# A nanobody on the sheet and helix of YigI

The surface this nanobody covered on YigI, a bacterial medium/long-chain acyl-CoA thioesterase, consisted mostly of β-strands, bordered by a helix and an acidic loop. Small nonpolar side chains lay there among aromatic and charged ones. All structures and effects on binding described here came from computation, not experiment.

Target sequence: MNAHRPDLSDARKILAAQPFSVYLGARLVAFGDGAAVLELDVRDELRQQNGFVHGGVLSYAADNALTFAAGTVAGAAVLTAGYSIDYLRPAQGRTLRAHATVVRPGRARVACRCDLFMLDPDGDQTLCAIAQGTIAVA

Starting nanobody: EVQLVESGGGLVQPGGSLTLSCAASGSTGSIYYTAWYRQAPGKKRELVAGINTESEARYMDSVKGRFTISRDNAKNSVYLQMNSLRAEDTAVYYCAAQDINNPYYKYWGQGTLVTVSS

Modelled complex:
């Protein structure tokens, strides 16, 4: 019997156990009820040759945020089965925010979407990418 | 819908203190981050301090050690304790909230004026 649903503290322990997420400096700022918000601060190692945030970093943030969002409804035994990402404009700013939500829960698969924003120092956000995908439940 | 109401602004002398309050009403259970912003005349609105649901706080450099943000979940309220006030803290202070269900918008209050003057 599980009387305690996973909370932000539980999810943060899972994030901290991911060496790649630790390397990138990702933090989980919200987690619950079909949504997860992941942020990371941009540094030079995360930029592509023209100074924008590398598309791979955006893709990482979407991938991981979709999976955490699914984890809010299906627990820790989830894995991204696939997703697509559309890069809408060059990513410039101080902080990348990935906001993922569950679109449709399910017993074997969870459908999620993710909106990705760049934040300036005052917290104003610009949408730079969108993603959607399917998260498998083990 | 979330509505935010600030209070506690006023006129205070340099070195004085004020406590600002931000009371939230409506669907407040989905708020994951609340922040105070300020805007002086002719200047860009700037983030002063923010706090998440775990009471983790962040501050702009110029207010660290003087301002404290805190929350009271029972009252759906966030507070900004401002100590050692200086003339450059004069501004309209706004409360803003991020909602986990509405990634594109912040909810904003109407502001409360703080004037620090001799």
């Amino acid at each position: 019997m599980n009387a305690h649903r996973p909370d932000l503290s539980d999810a943060r322990k899972i994030l901290a156990a991911q060496p790649f997420s630790v390397y990138l400096g990702a933090r989980l700022v919200a987690f619950g009820d079909g949504a997860a918000v992941l942020e990371l601060d941009v540094r030079d190692e995360l930029r592509q040759q023209n100074g924008f945030v590398h598309g791979g970093v955006l893709s990482y943030a979407a991938d991981n945020a979709l999976t955490f969002a699914a984890g809010t409804v299906a627990g820790a035994a989830v894995l991204t089965a696939g997703y697509s990402i559309d890069y809408l404009r060059p990513a410039q700013g101080r902080t990348l925010r990935a906001h993922a939500t569950v679109v449709r829960p399910g017993r074997a698969r969870v459908a999620c979407r993710c909106d990705l924003f760049m934040l300036d120092p005052d917290g104003d956000q610009t949408l730079c990418a969108i993603a959607q995908g399917t998260i498998a439940v083990a | 819908e979330v509505q935010l109401v600030e209070s506690g602004g006023g006129l205070v002398q340099p070195g004085g203190s004020l406590t600002l309050s931000c009371a939230a009403s409506g669907s407040t259970g989905s708020i994951y981050y609340t922040a105070w912003y300020r805007q002086a005349p002719g200047k860009k609105r700037e983030l002063v301090a923010g706090i998440n649901t775990e009471s983790e706080a962040r501050y702009m450099d110029s207010v660290k050690g003087r301002f404290t943000i805190s929350r009271d979940n029972a009252k759906n309220s966030v507070y900004l304790q401002m100590n050692s006030l200086r003339a450059e803290d004069t501004a309209v202070y706004y409360c803003a909230a991020q909602d986990i269900n509405n990634p594109y918008y912040k909810y904003w209050g109407q502001g409360t004026l703080v004037t620090v003057s001799s």

Residues are numbered sequentially along each chain, not by an antibody scheme.

At the start, the binder's Tyr32 in CDR1 rested on target Val29, Ala30 and Val37. CDR2 faced the helix, while Ile100, Pro103 and Tyr104 of CDR3 lay across the strands and the framework reached target Asp122. Each mutant was made from and compared with the current lead, initially this starting design.

## The CDR3 tip and the helix-facing CDR2

Pro103Thr, in CDR3, sharply decreased predicted affinity. The proline had lain against target His99 and Phe117, with a backbone hydrogen bond to Gln125. The mutant could not be placed reliably on the target, so its contacts were unknown. Proline restricts the backbone, and losing it may have unsettled the loop.

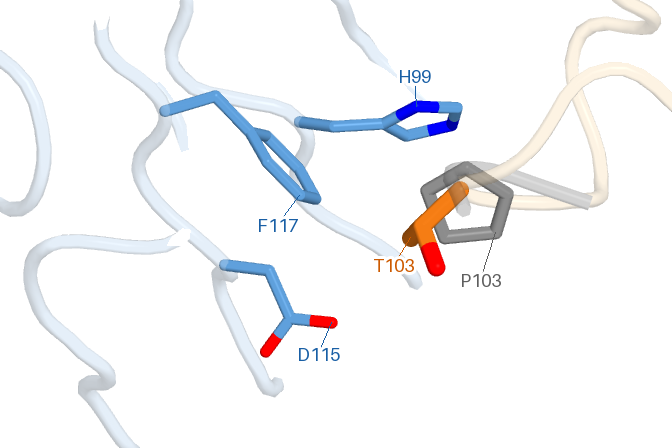
Pro103Thr is shown with the old side chain in gray, the new one in orange, and target His99, Asp115 and Phe117 in blue. These views use one predicted model apiece and draw its polar contacts as dashes; some don't hold up in repeat predictions, and the text doesn't count them.

Asn52Asp, in CDR2, greatly increased predicted affinity and became the current lead. Asparagine had only grazed Arg12 on the target helix, whereas the similarly sized but negative aspartate formed a salt bridge with it, the likely source of the gain. Other contacts shifted too. Binder Tyr33 met target Val29, binder Glu56 lost its bridge to Arg12, and framework Tyr37 and Arg45 replaced Lys44 and Leu47 at target Asp122.

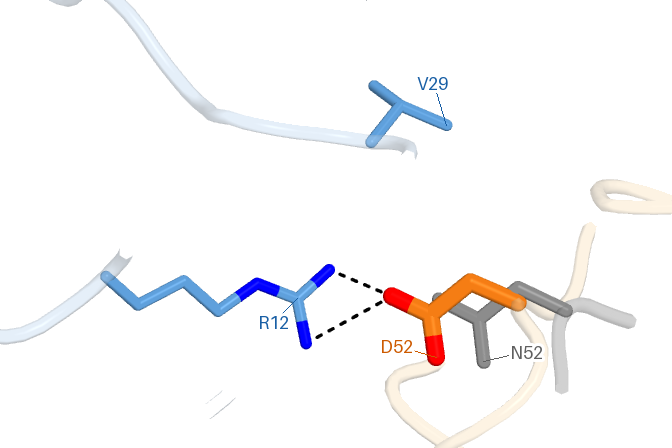
Asn52Asp is shown beside target Arg12 and Val29.

The CDR3 swap Pro103Ser was predicted to be harmful. Serine kept proline's contacts and added a hydrogen bond to target Asp115, but binder Ile100 no longer rested against target His99. The extra bond apparently could not make up for the shape that the proline ring gave the loop.

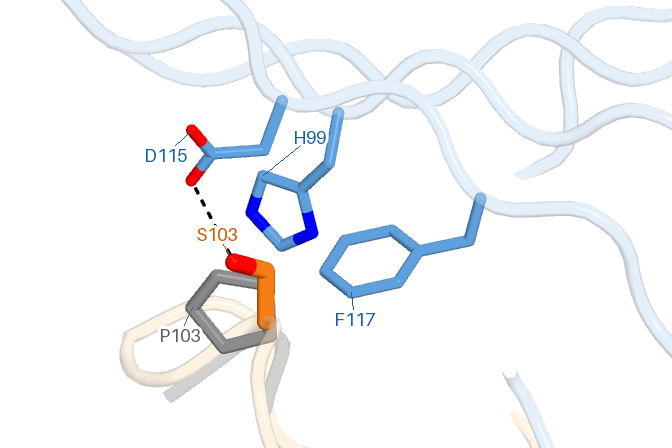
Pro103Ser appears with target His99, Asp115 and Phe117.

With Pro103Val, predicted affinity decreased steeply. Valine also preserved the local contacts, yet binder Ile100 lost its packing against target His99, as did binder Tyr104 against target Asp115 and Leu127. A branched side chain here may have disturbed its neighbours more than the small serine did.

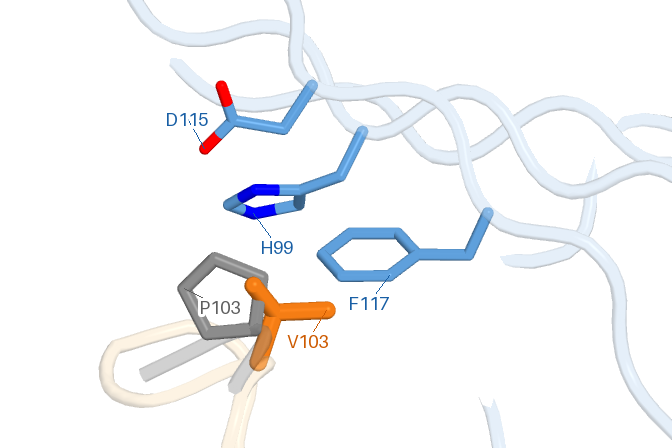
Pro103Val is drawn against target His99, Asp115 and Phe117.

Glu54Arg reversed a charge in CDR2 and decreased predicted affinity. Although close to the target's acidic Asp7, the glutamate had touched Leu8 and Ser9, hydrogen-bonded to the Ser9 backbone and formed a salt bridge with Arg12. Arginine instead lay against target Arg12 and Arg27. Trading well-placed polar bonds for neighbouring positive charges probably accounted for the loss.

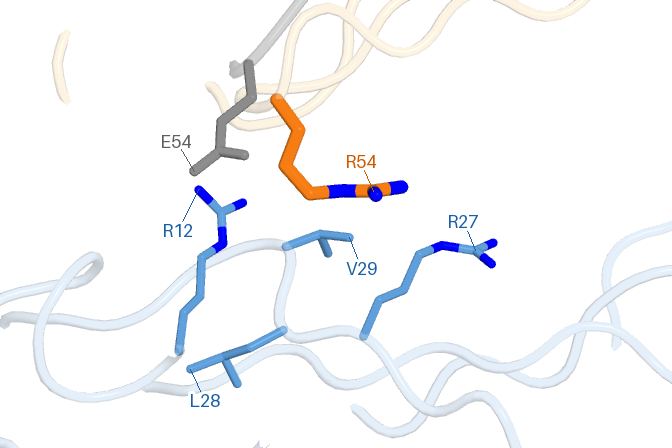
Glu54Arg is shown near target Arg12, Arg27, Leu28 and Val29, with the old binder laid onto the new pose.

Back in CDR3, Pro103Leu was predicted to be very harmful. No trustworthy complex emerged to show what replaced proline's fit against target His99 and Phe117. Threonine, valine and leucine all fared worse than serine, suggesting that this position suited a compact ring and tolerated branched side chains especially poorly.

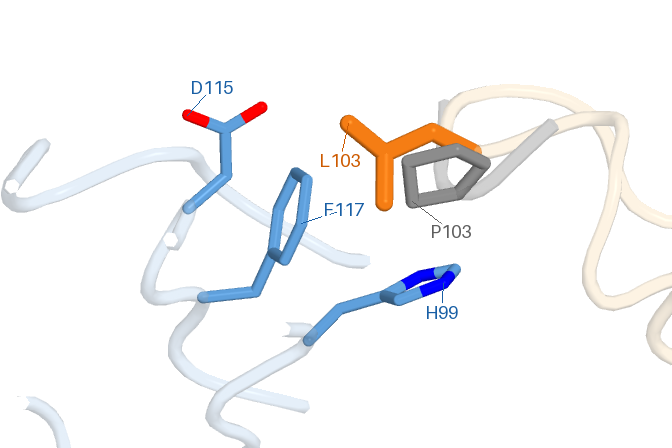
Pro103Leu appears beside target His99, Asp115 and Phe117.

## The nonpolar strand patch and the helix edge

Tyr33Pro, in CDR1, brought a large decrease in predicted affinity. Tyrosine had leaned on target Val29, and the mutant's position on the target was uncertain. Proline removed both the aromatic ring and a backbone hydrogen-bond donor, so the damage may have involved the nanobody's own fold as well as that contact.

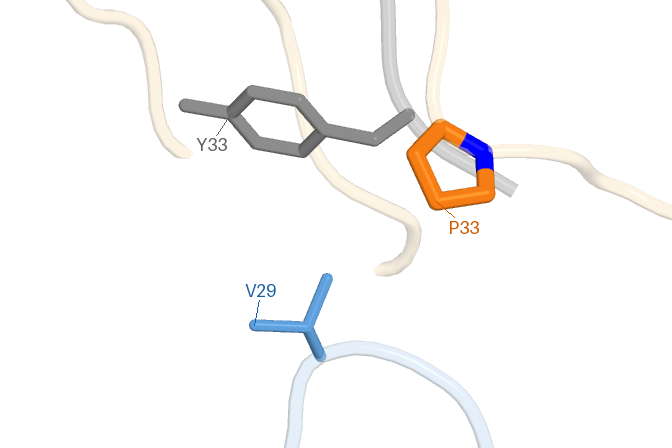
Tyr33Pro is drawn next to target Val29.

Predicted affinity decreased greatly with the CDR3 swap Ile100His. Isoleucine had nestled against target Ala35 and His99, making a backbone hydrogen bond to the latter. The mutant yielded no dependable model of the complex, but a flat, polar ring was plausibly a poor substitute for an aliphatic side chain in that space.

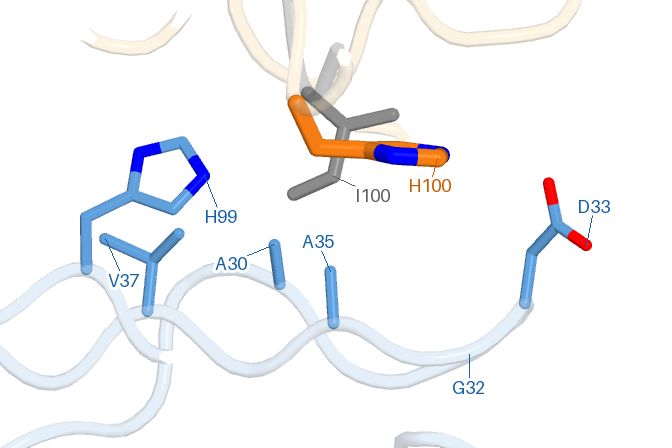
Ile100His is shown among target Ala30, Gly32, Asp33, Ala35, Val37 and His99.

Glu54Asp shortened a CDR2 side chain by one carbon and was predicted to be strongly harmful. Aspartate still touched target Leu8 and paired with Arg12, but lost the packing and hydrogen bond at Ser9. Binder Tyr33, Arg45 and Ile100 also lost packing against target Val29, Asp122 and His99, respectively. Reach therefore seemed to matter beyond charge, although the contacts did not clearly explain why aspartate fared worse than arginine.

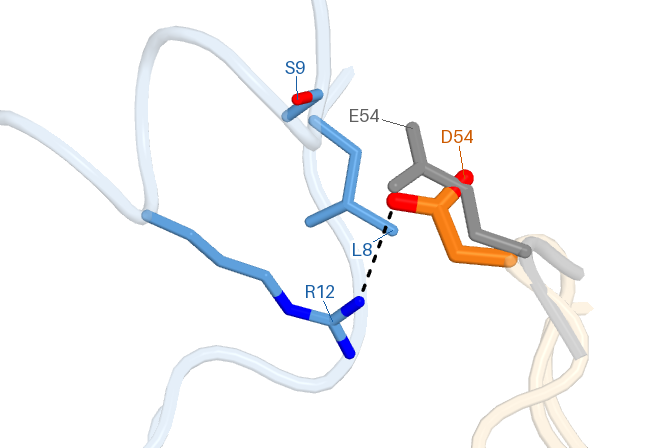
Glu54Asp appears with target Leu8, Ser9 and Arg12.

In CDR1, Tyr32Lys decreased predicted affinity. Lysine left the patch formed by target Val29, Ala30 and Val37 for a salt bridge with Asp33. Binder Asp52 gained contact with target Leu8 and binder Glu56 regained its bridge to Arg12, while binder Tyr33 and Ile100 lost packing on the strands. The new charge pairs apparently did not repay the loss of nonpolar contact.

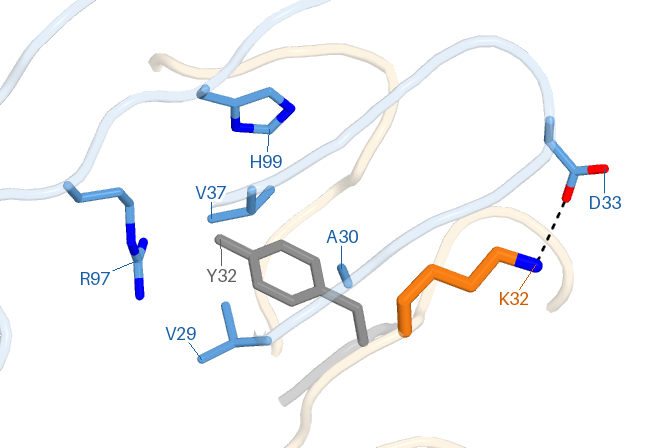
Tyr32Lys is drawn with target Val29, Ala30, Asp33, Val37, Arg97 and His99.

## Around the target's arginines

Gln98Asp, in CDR3, was predicted to be helpful, and it joined Asn52Asp in the current lead. Glutamine had simply rested against target Arg97, whereas aspartate formed a salt bridge with it. Binder Tyr32 also gained packing and a hydrogen bond to Arg97, so the acid may have both matched the arginine's charge and held it near the aromatic ring.

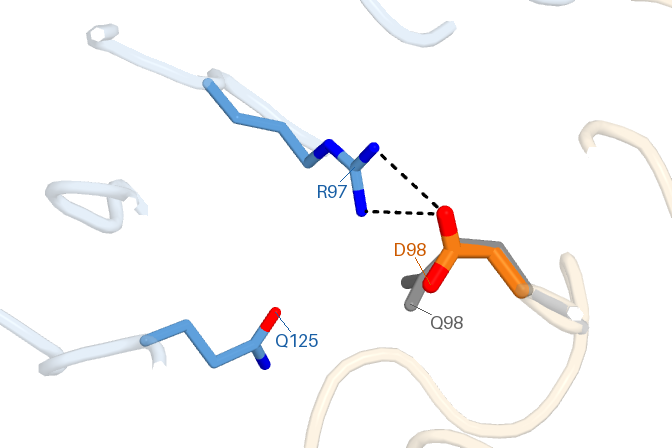
Gln98Asp is shown beside target Arg97 and Gln125.

Tyr32Phe was predicted to be harmless but no real gain, so the current lead kept its tyrosine. Phenylalanine still covered target Val29, Ala30, Val37 and Arg97, giving up only the hydrogen bond to Arg97. This suggested that the ring did most of the work and the hydroxyl added little.

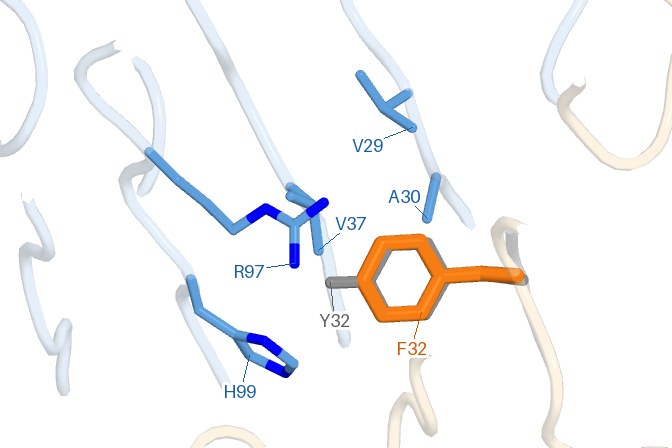
Tyr32Phe appears with target Val29, Ala30, Val37, Arg97 and His99.

Glu56His, in CDR2, left predicted affinity about the same and was not carried forward. Glutamate had only brushed target Arg12, while histidine lay against it and made a hydrogen bond. With binder Asp52 already paired to that arginine, another partner perhaps had little to offer.

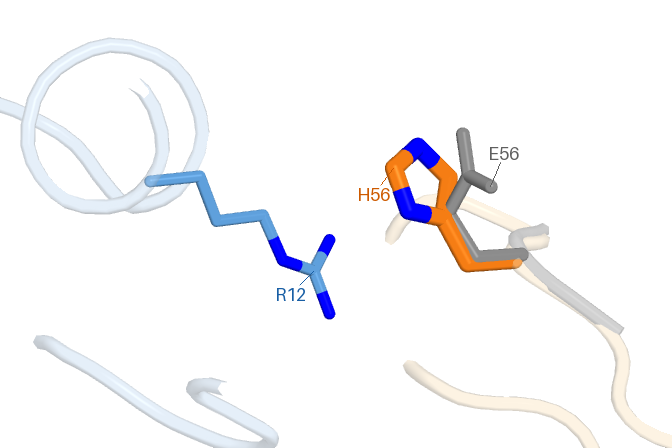
Glu56His is drawn next to target Arg12.

Predicted affinity decreased with Asp98Tyr in CDR3. Tyrosine touched target Arg97 but could not form the salt bridge, and binder Tyr32 lost its packing there. Binder Lys106 moved away from Arg97 and hydrogen-bonded to the backbone of target Gly123, which binder Trp108 no longer touched. As with glutamine, neutral contact seemed worth less here than an opposite charge.

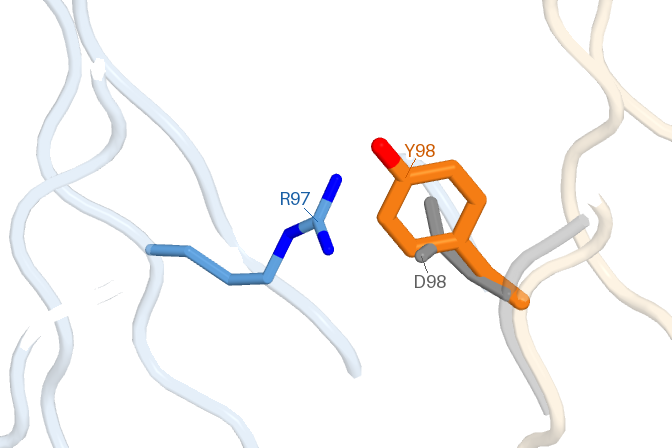
Asp98Tyr is shown with target Arg97.

The CDR1 swap Tyr32Leu was predicted to be severely harmful. Tyrosine had spanned target Val29, Ala30, Val37 and Arg97, but leucine reached only Ala30, and binder Ile100 lost its packing against target His99. Hydrophobicity alone appeared insufficient, since leucine offered neither the breadth of a ring nor the salt bridge that may have partly compensated in the lysine mutant.

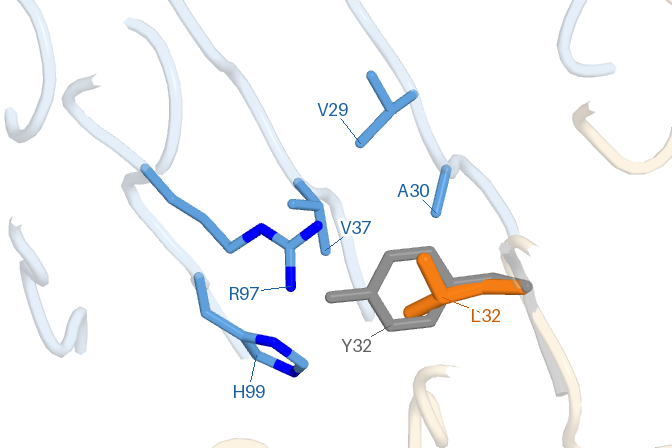
Tyr32Leu appears among target Val29, Ala30, Val37, Arg97 and His99.

## The whole interface

The best design overall carried Asn52Asp/Gln98Asp. Its interface was modelled with confidence, and its predicted affinity was far higher than that of the start.

Final nanobody: EVQLVESGGGLVQPGGSLTLSCAASGSTGSIYYTAWYRQAPGKKRELVAGIDTESEARYMDSVKGRFTISRDNAKNSVYLQMNSLRAEDTAVYYCAADDINNPYYKYWGQGTLVTVSS

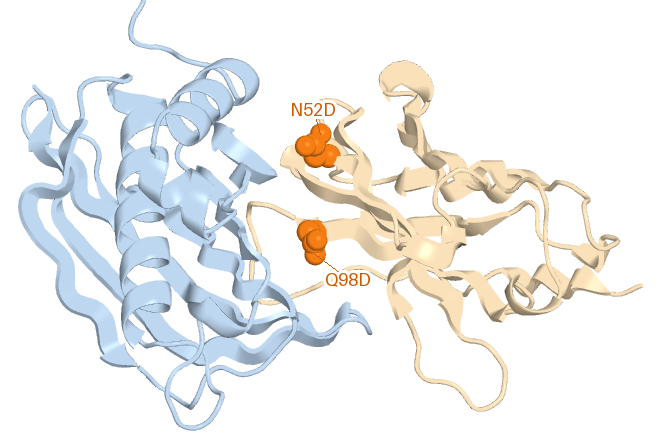
The final complex is shown with the target in pale blue, the binder in pale orange, and the side chains that differ from the start as orange spheres.

The predictions favored a binder that met this target's arginines with acids of suitable length: Asp52 opposite target Arg12, Asp98 opposite target Arg97, and the longer Glu54 at the helix edge. Over the strands, they favored an aromatic ring at binder position 32, either tyrosine or phenylalanine, together with Tyr33, the aliphatic Ile100 and the rigid Pro103. Binder Tyr104 and the framework contacts with the acidic loop also formed part of the interface but were not varied, while position 56 accepted glutamate or histidine.

The swaps to avoid, according to the predictions, were those that shortened or reversed the acid at binder position 54, left 52 or 98 neutral, removed the ring at 32, put proline at 33 or histidine at 100, or replaced Pro103, especially with a branched side chain.